# Mutating a minibinder against a glutamate dehydrogenase ACT1 domain protein

The target is an NAD-glutamate dehydrogenase N-terminal ACT1 domain-containing protein from Methylobacterium tarhaniae, and the sequence used here may be a single domain of it.

Target sequence: MIRDRLIEAVTDAVGGQAEYGEFVRDLFGRVSVDDLGDYAPASLATLTVAARDHLARPRRPGRPADVALHDVRVTRGRQSQGITVVEVVDDNRPFLLDSTLAALTAHGLSPDLVAHPILGVERDSAGVLRRLVGETTAEANDGWVRESLIHIHVDRIEGEDR

The starting binder has 87 residues: MSIYEKVRVLLDELERDGDPNKSAAARLIKAALSKVEADGGAKDLQELARLVAAALLADPAYRGAPQQLRDTTMISLHRAVRIVANQ

The two are predicted to dock like this:
Amino acid sequence: MIRDRLIEAVTDAVGGQAEYGEFVRDLFGRVSVDDLGDYAPASLATLTVAARDHLARPRRPGRPADVALHDVRVTRGRQSQGITVVEVVDDNRPFLLDSTLAALTAHGLSPDLVAHPILGVERDSAGVLRRLVGETTAEANDGWVRESLIHIHVDRIEGEDR
Amino acid sequence: MSIYEKVRVLLDELERDGDPNKSAAARLIKAALSKVEADGGAKDLQELARLVAAALLADPAYRGAPQQLRDTTMISLHRAVRIVANQ
Repeated sequence: MIRDRLIEAVTDAVGGQAEYGEFVRDLFGRVSVDDLGDYAPASLATLTVAARDHLARPRRPGRPADVALHDVRVTRGRQSQGITVVEVVDDNRPFLLDSTLAALTAHGLSPDLVAHPILGVERDSAGVLRRLVGETTAEANDGWVRESLIHIHVDRIEGEDR
Repeated sequence: MSIYEKVRVLLDELERDGDPNKSAAARLIKAALSKVEADGGAKDLQELARLVAAALLADPAYRGAPQQLRDTTMISLHRAVRIVANQ
């Protein structure tokens, strides 16, 4: 109920591209309402678009994880705040979140928000994303495979810590 | 209160949340936390998070858990540590 209202507000803020609007629930649908509720819907919308674009980068099975760091400014409550978003797109495999969090901890970084959707995707032979099935626990089949998207917010990483 | 007691209060609240995955996650974290405390412990929250995560990875109950429960457990650990750090 409260989650559905938050998701709808973020989807409205995404606006006119249906594929991005549909991705809001895939990305944030399992994140705690307490963690989401502080963010302005427009800020989460911006992050949703970026995450969808990251997922859309061409990718073939067995390739190394696609790791991205994004420095963004978000509104939380009444304040503007700089964060770094750590995103990983990889084949779905055990302990990927564990390893990612361990690496952040080793660098002294504390996660403010963690999302780890397991996404059913169809990619063609060149690795181009052709269809997003969405967040799923179902077994892969002939038409699609399961990929992990890890999306973590930490305080803005500056200087040599990048 | 010690950092262990502060974290344990939050885990007790998580266990009472009513969601079976959150309750199971809380129990897994409390077991790991007790082991870290008994083994001579952590001096700060960063080390606590690291040692508890390592204890979870060594725990057969955690390793054998479904992926959703493992994710809930790690997310809940880091959330609890974050909340204590902000007190």

The site spans helices, strands and loops of the target, mixing hydrophobic residues (Phe95, Leu97, Leu101, Val114) with acidic ones (Asp35, Asp98, Asp112). The binder meets it with helices 3, 4 and 5.

All structures and binding outcomes here are predictions from a modeled interface, not measurements. Each variant is compared with the parent sequence, the best design up to that point.

## Q46F

Problem: What does a phenylalanine do at position 46, in binder helix 3?

Solution: Q46F leaves predicted affinity about level. Gln46 only grazes target Thr105 and Gly108. The ring settles against Gly108, and binder Arg50 gains contact with Thr105, but the extra packing brings no clear benefit.

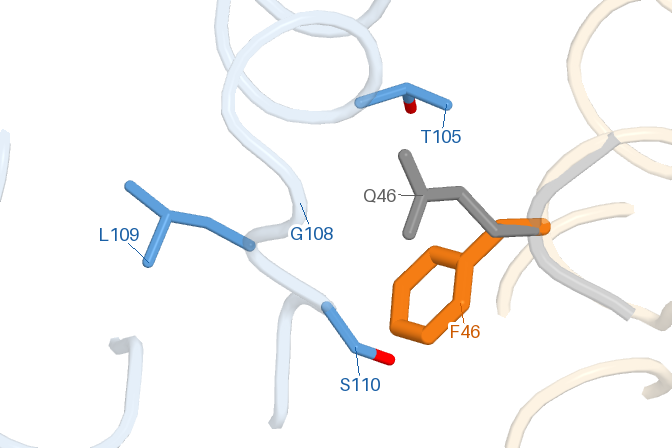
Q46F near target Thr105 and Gly108, with the old side chain gray, the new one orange and target residues blue. The close-ups each come from a single predicted structure, whose polar contacts are dashed; the text follows the consensus of the predictions, so the two can differ.

## M74F

Problem: How does an aromatic ring compare with methionine in binder helix 5?

Solution: M74F is a far poorer predicted binder. Both side chains rest against target Asp98, but binder Leu57 loses its contact with target Phe95. The rigid ring may fit badly where flexible methionine can adapt.

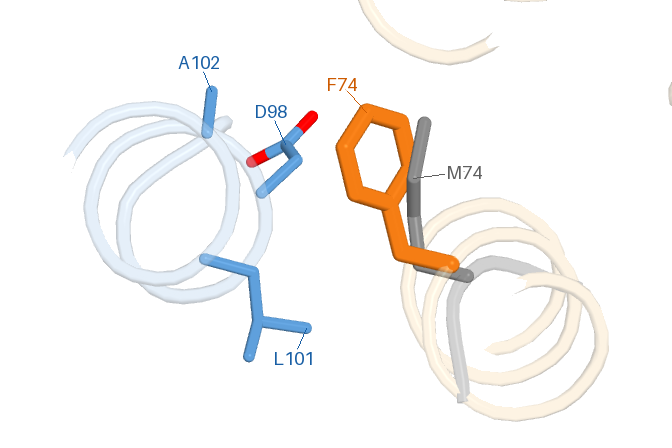
M74F beside target Asp98, Leu101 and Ala102.

## L57F

Problem: What happens when Leu57, in binder helix 3, becomes phenylalanine?

Solution: Predicted affinity falls with L57F. Leucine touches target Phe95 and Asp98, while phenylalanine keeps only Phe95. Binder Met74 also loses Asp98, although Arg50 gains target Thr105. The ring appears to disturb the fit around Asp98.

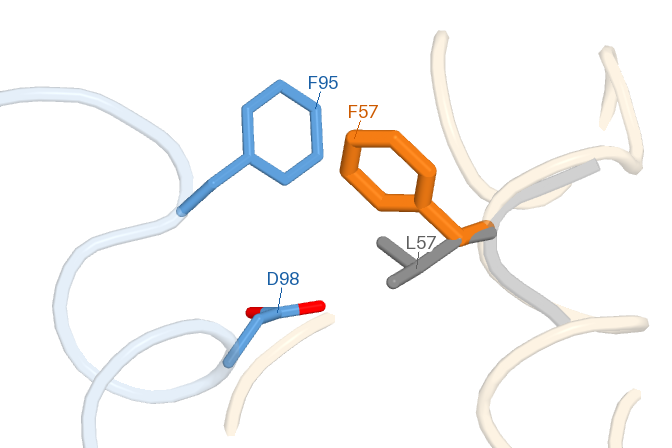
L57F beside target Phe95 and Asp98.

## Q46E/H78W

Problem: How does the binder respond to an acid in helix 3 and a larger ring in helix 5?

Solution: Q46E/H78W is a poorer predicted binder. Position 46 still just skims the target. Trp78 keeps histidine's contacts with target Leu101 and Pro111 and adds Thr105, but binder Arg82 loses its hydrogen bond to the Pro111 backbone. Either mutation could be responsible.

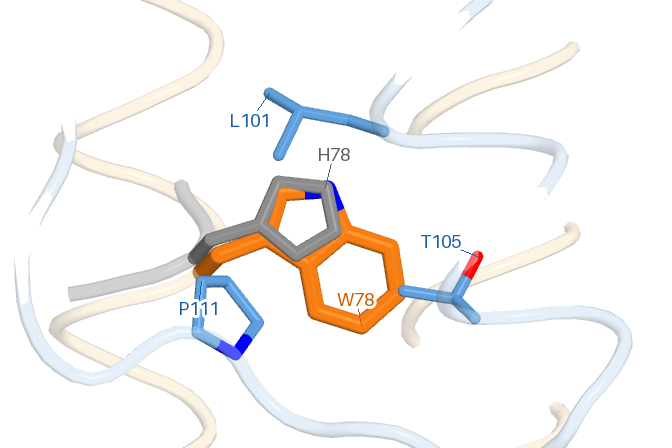
H78W among target Leu101, Thr105 and Pro111.

## Q67L/M74Y

Problem: What follows from placing leucine and tyrosine along binder helix 5?

Solution: Predicted affinity falls sharply with Q67L/M74Y. In the parent sequence, Gln67 hydrogen-bonds to target Asn92 and Met74 lies against target Asp98. The variant cannot be placed reliably, so its contacts are unknown. The result echoes M74F, making the ring at 74 a plausible cause.

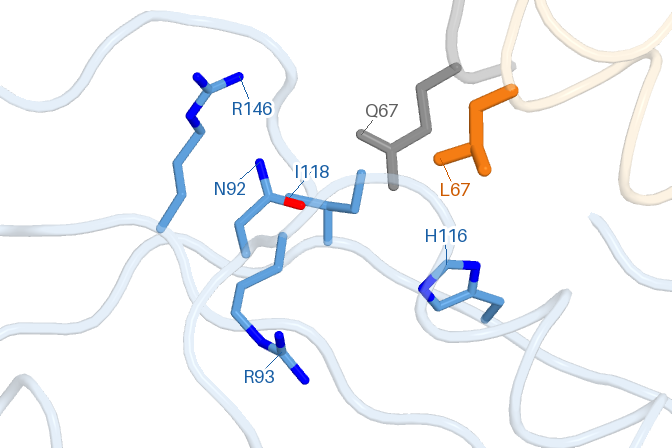
Q67L near target Asn92, His116 and Ile118.

## Q68M/D71E

Problem: How do a methionine and a longer acid fare in binder helix 5?

Solution: Q68M/D71E lowers predicted affinity. Met68, like glutamine, hardly reaches target Arg30. Glu71 keeps aspartate's packing on target Leu97 and His116 and its hydrogen bond to His116, while escaping the like charge of Asp98. Binder Met74 trades target Asp98 for Leu101, helix 3 gains packing, and binder Arg82 loses its bond to the target Pro111 backbone. These mixed changes offer no clear explanation.

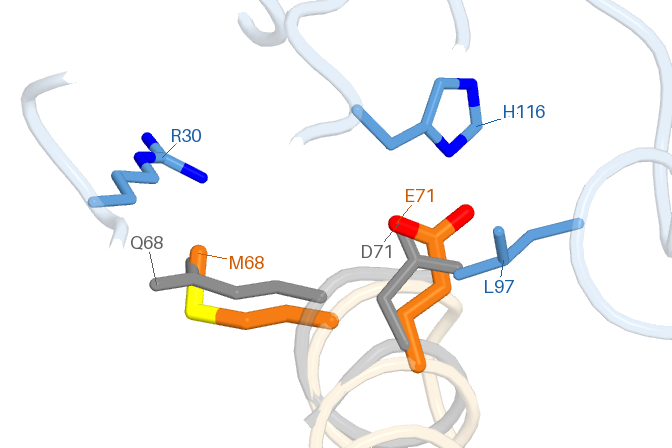
Q68M/D71E with target Arg30, Leu97 and His116.

## R63H/R70Y

Problem: What if rings replace two arginines in binder helices 4 and 5?

Solution: R63H/R70Y is a poorer predicted binder. Both positions touch target Phe95 before and after. Binder Tyr62 joins them, while Leu57 loses target Asp98. Arginine may suit this spot because its positive charge complements both an aromatic face and a nearby acid.

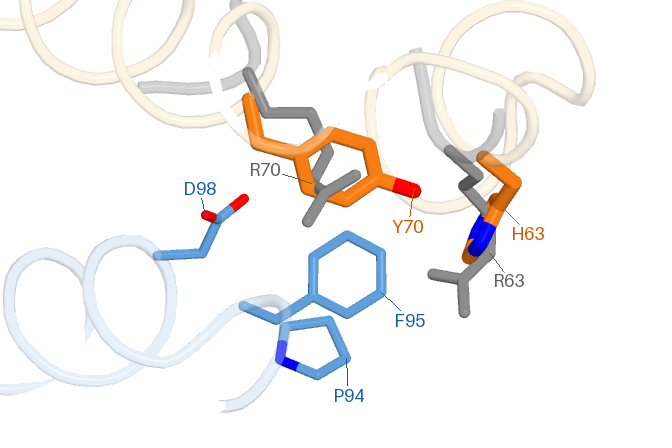
R63H/R70Y around target Pro94, Phe95 and Asp98.

## Q46Y/H78L

Problem: What comes of adding a ring at binder position 46 and removing one at 78?

Solution: Predicted affinity drops steeply with Q46Y/H78L. In the parent sequence, Gln46 makes little contact and His78 nestles against target Leu101 and Pro111. The variant has no dependable docked position. Histidine's shape or polarity may matter, but its effect is not isolated.

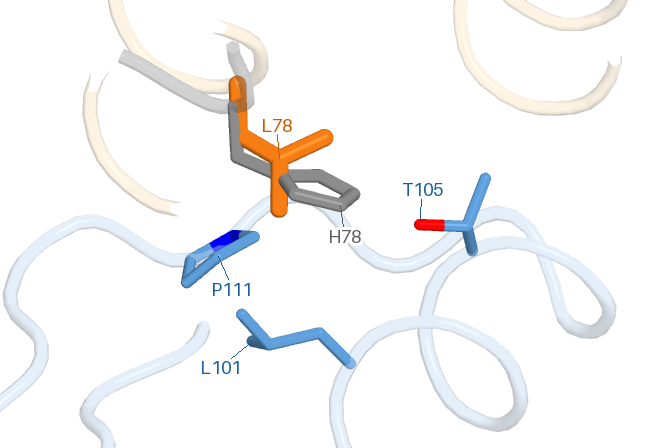
H78L with target Leu101, Thr105 and Pro111.

## Q67I/Q68F

Problem: What happens when neighboring glutamines in binder helix 5 turn hydrophobic?

Solution: Q67I/Q68F is about as good a predicted binder as the parent sequence, which stays. Position 67 swaps its hydrogen bond to target Asn92 for packing against Ile118, and Phe68 makes fuller contact with target Arg30. Binder Arg82 moves its salt bridge from target Asp35 to Asp112 and its hydrogen bonds to Ser110. Gains and losses may cancel.

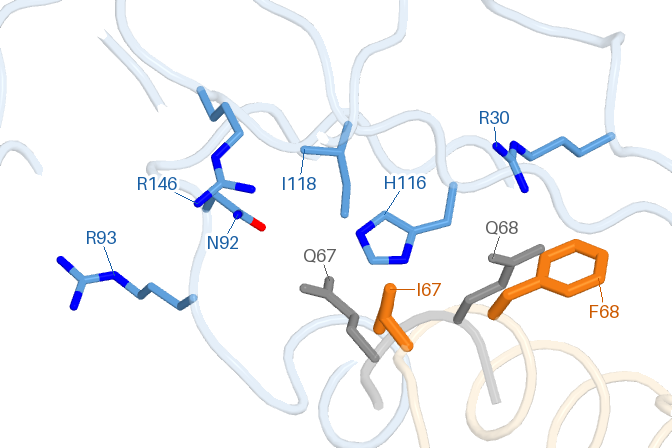
Q67I/Q68F near target Arg30, Asn92 and Ile118.

## L57Q

Problem: How does a polar amide compare with leucine at binder position 57?

Solution: Predicted affinity rises with L57Q, and this variant becomes the parent sequence. Leucine's packing against target Phe95 and Asp98 gives way to a hydrogen bond with Asp98. A carboxylate probably prefers this slim donor to a greasy neighbor. The gain comes even though binder Arg82 loses a hydrogen bond to the target Asp112 backbone.

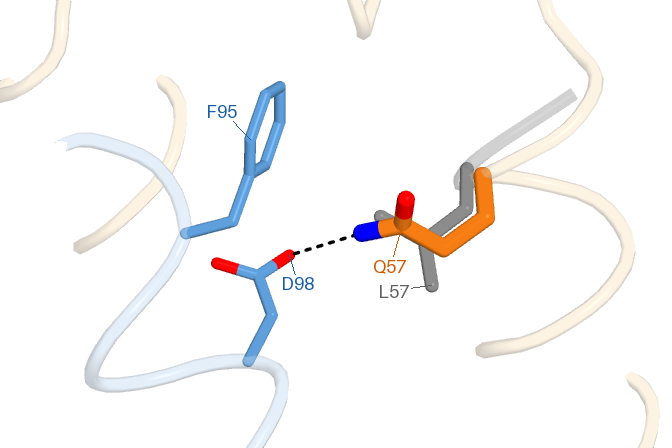
L57Q beside target Phe95 and Asp98.

## Q57Y/Q67L

Problem: What do tyrosine at binder position 57 and leucine at 67 do together?

Solution: Q57Y/Q67L is a poorer predicted binder. Tyr57 still hydrogen-bonds to target Asp98 and adds packing there and on Phe95, while Leu67 exchanges target Asn92 for Ile118. The binder shifts, bringing its Asp17 and Lys22 near target Asp34. Its Tyr62 loses a hydrogen bond to Asp98, and its Arg63 and Arg70 leave Phe95, losses that may outweigh the new contacts.

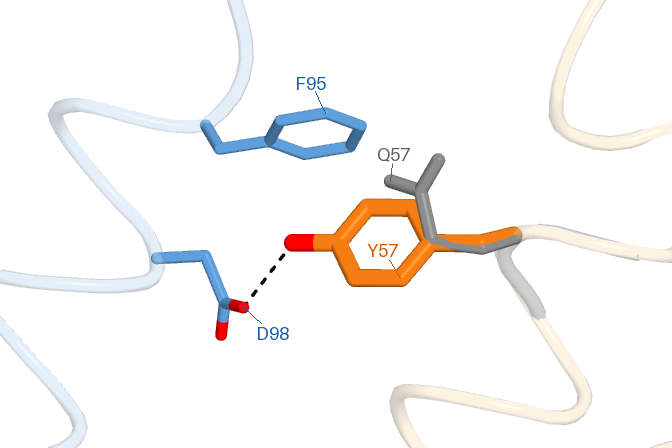
Q57Y with target Phe95 and Asp98, the old binder laid onto the new pose.

## Q46L/Q68R

Problem: What happens when two lightly engaged binder glutamines become leucine and arginine?

Solution: Q46L/Q68R is a better predicted binder, and both mutations carry forward. Leu46 sits against target Thr105 and Gly108, which glutamine only brushed. Arg68 lies along target Arg30 despite their shared charge and forms a salt bridge with target Glu135. The packing, the bridge or both could account for the gain.

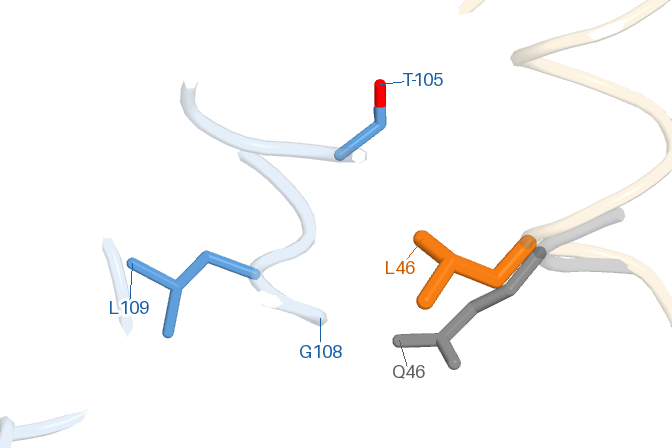
Q46L near target Thr105, Gly108 and Leu109.

## I3L/L46R

Problem: How does arginine at binder position 46 fare alongside a conservative swap in helix 1?

Solution: Predicted affinity holds about steady with I3L/L46R, so the parent sequence stays. Position 3 has no lasting target contact either way. Arg46 keeps contact with target Gly108 and hydrogen-bonds to the backbone of Thr105 and Ala106, perhaps making up for leucine's packing. Binder Met74 loses touch with target Leu101.

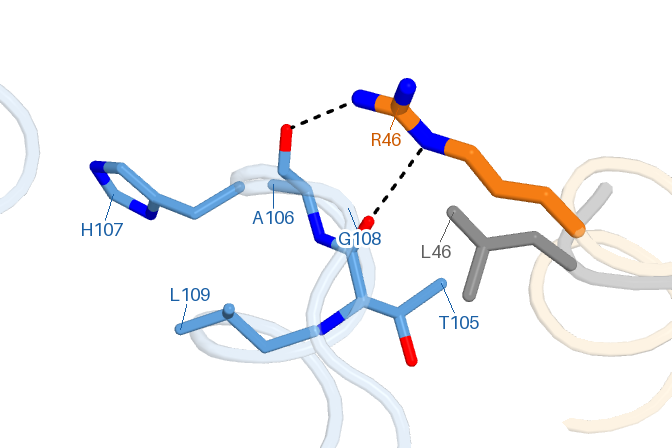
L46R near target Thr105, Ala106 and Gly108.

## I3K/N86R

Problem: What does a positive charge near each end of the binder do?

Solution: I3K/N86R raises predicted affinity and becomes the parent sequence. The contacts do not explain why. Ile3, Lys3 and Asn86 all lack steady target partners, and Arg86 sits near the like charge of target Arg76. Longer-range attraction to the site's acids is one possibility.

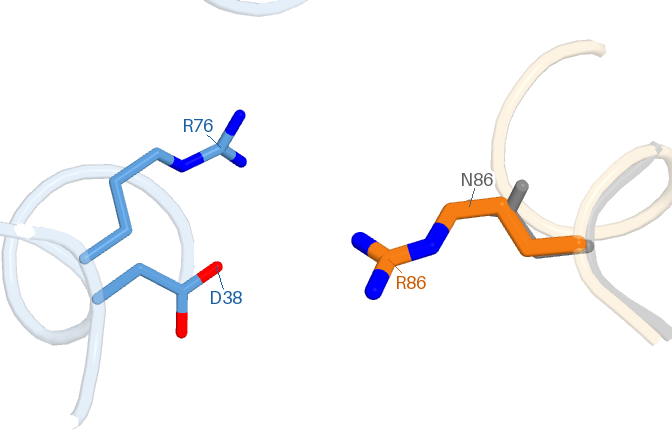
N86R with target Asp38 and Arg76.

## Q57V/R79N

Problem: How do shorter side chains perform at binder positions 57 and 79?

Solution: Predicted affinity falls with Q57V/R79N. Val57 touches target Asp98 but cannot replace glutamine's hydrogen bond. In helix 5, Arg79 forms salt bridges with target Asp34 and Asp35 and a hydrogen bond with Ser32, whereas Asn79 only hydrogen-bonds to Asp35. Binder Arg82 also loses its bridge to target Asp112. Both mutations plausibly contribute.

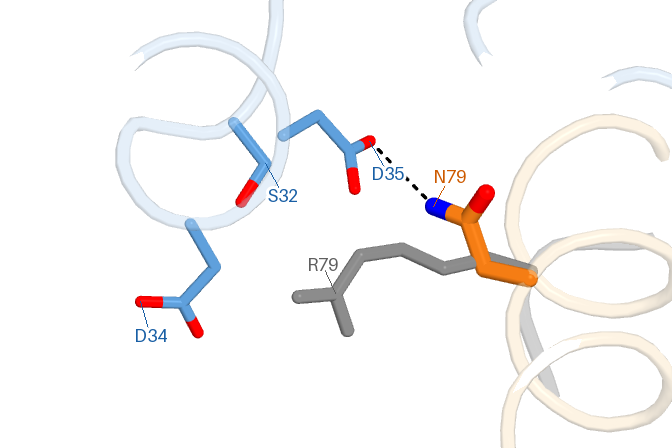
R79N with target Ser32, Asp34 and Asp35.

## Q67M/D71M

Problem: What if two polar residues in binder helix 5 become methionines?

Solution: Q67M/D71M is a much poorer predicted binder, and its placement on the target is uncertain. In the parent sequence, Gln67 and Asp71 hydrogen-bond to target Asn92 and His116, respectively. Methionine is ill suited to either bond. Since Q67I/Q68F tolerates losing the first, suspicion falls on position 71, without proof.

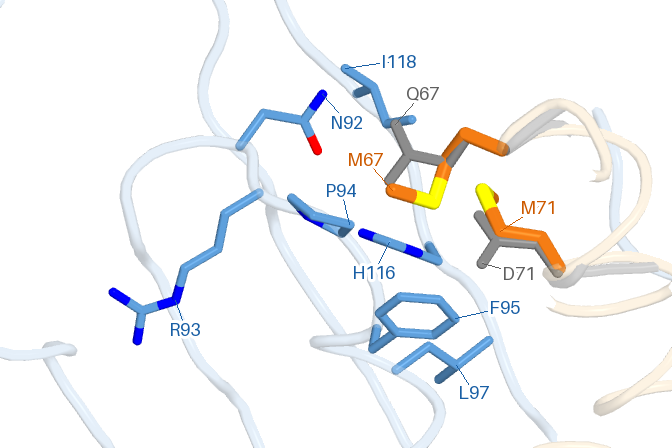
Q67M/D71M laid onto the earlier design's pose, near target Asn92, Leu97 and His116.

## R82E/R86W

Problem: What do glutamate and tryptophan do toward the end of binder helix 5?

Solution: Predicted affinity falls a long way with R82E/R86W, and no trustworthy arrangement of the complex emerges. In the parent sequence, Arg82 forms a salt bridge with target Asp112, and Arg86 lies near target Arg76. Glu82 would set acid against acid, a likely penalty, though Trp86 may share the blame.

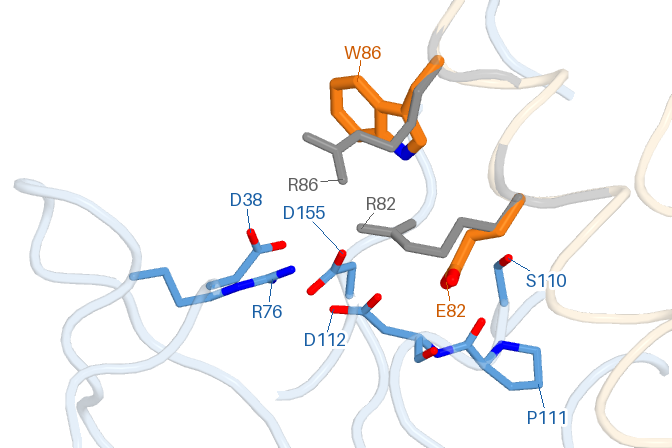
R82E/R86W laid onto the earlier design's pose, near target Arg76 and Asp112.

## L46A/R63P

Problem: How does the binder take alanine in helix 3 and proline in helix 4?

Solution: L46A/R63P is a poorer predicted binder. Leu46 covers target Thr105, Gly108 and Ser110, while alanine scarcely reaches Thr105. Pro63 keeps only a trace of arginine's contact with target Phe95 and may also strain its helix. Lost packing at either position could explain the result.

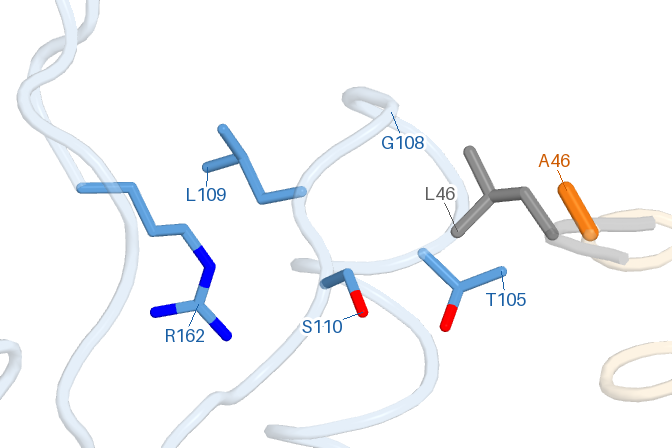
L46A near target Thr105, Gly108 and Ser110.

## The final design

The best design is the I3K/N86R variant, which carries I3K/Q46L/L57Q/Q68R/N86R in all. It is a far better predicted binder than the start, with a confidently modeled interface, although Arg68's salt bridge to target Glu135 does not persist.

Final sequence: MSKYEKVRVLLDELERDGDPNKSAAARLIKAALSKVEADGGAKDLLELARLVAAALQADPAYRGAPQRLRDTTMISLHRAVRIVARQ

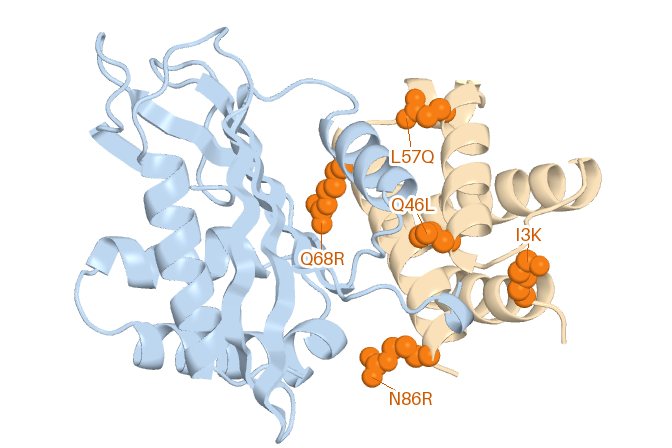
The final complex, with the target pale blue, the binder pale orange and side chains that differ from the start as orange spheres.

## What this target wants from a binder

The predictions favor polar partners for the target's acids. Binder Gln57 and Tyr62 hydrogen-bond to target Asp98, and Gln57 is the only gain traced to a single mutation. Binder Arg79 pairs with target Asp34 and Asp35, and binder Arg82 with target Asp112.

They also favor keeping the binder's central contacts: Arg63 and Arg70 on target Phe95, Asp71 bonded to target His116, flexible Met74 on target Asp98 and Leu101, and His78 on target Leu101 and Pro111. Binder Ile75 covers target Leu97 and Val114 but is untested. At the binder's edge, leucine or arginine appears to suit position 46, and positions 67 and 68 allow some variety.

The predictions disfavor aromatic rings at binder positions 57 and 74. On the weaker evidence of paired mutations, they also disfavor replacing Asp71 or His78, giving up the arginines at 63, 70 and 79, or putting an acid at 82. Added contact alone is a poor guide to predicted affinity, because a larger side chain can gain a partner while its neighbors lose theirs.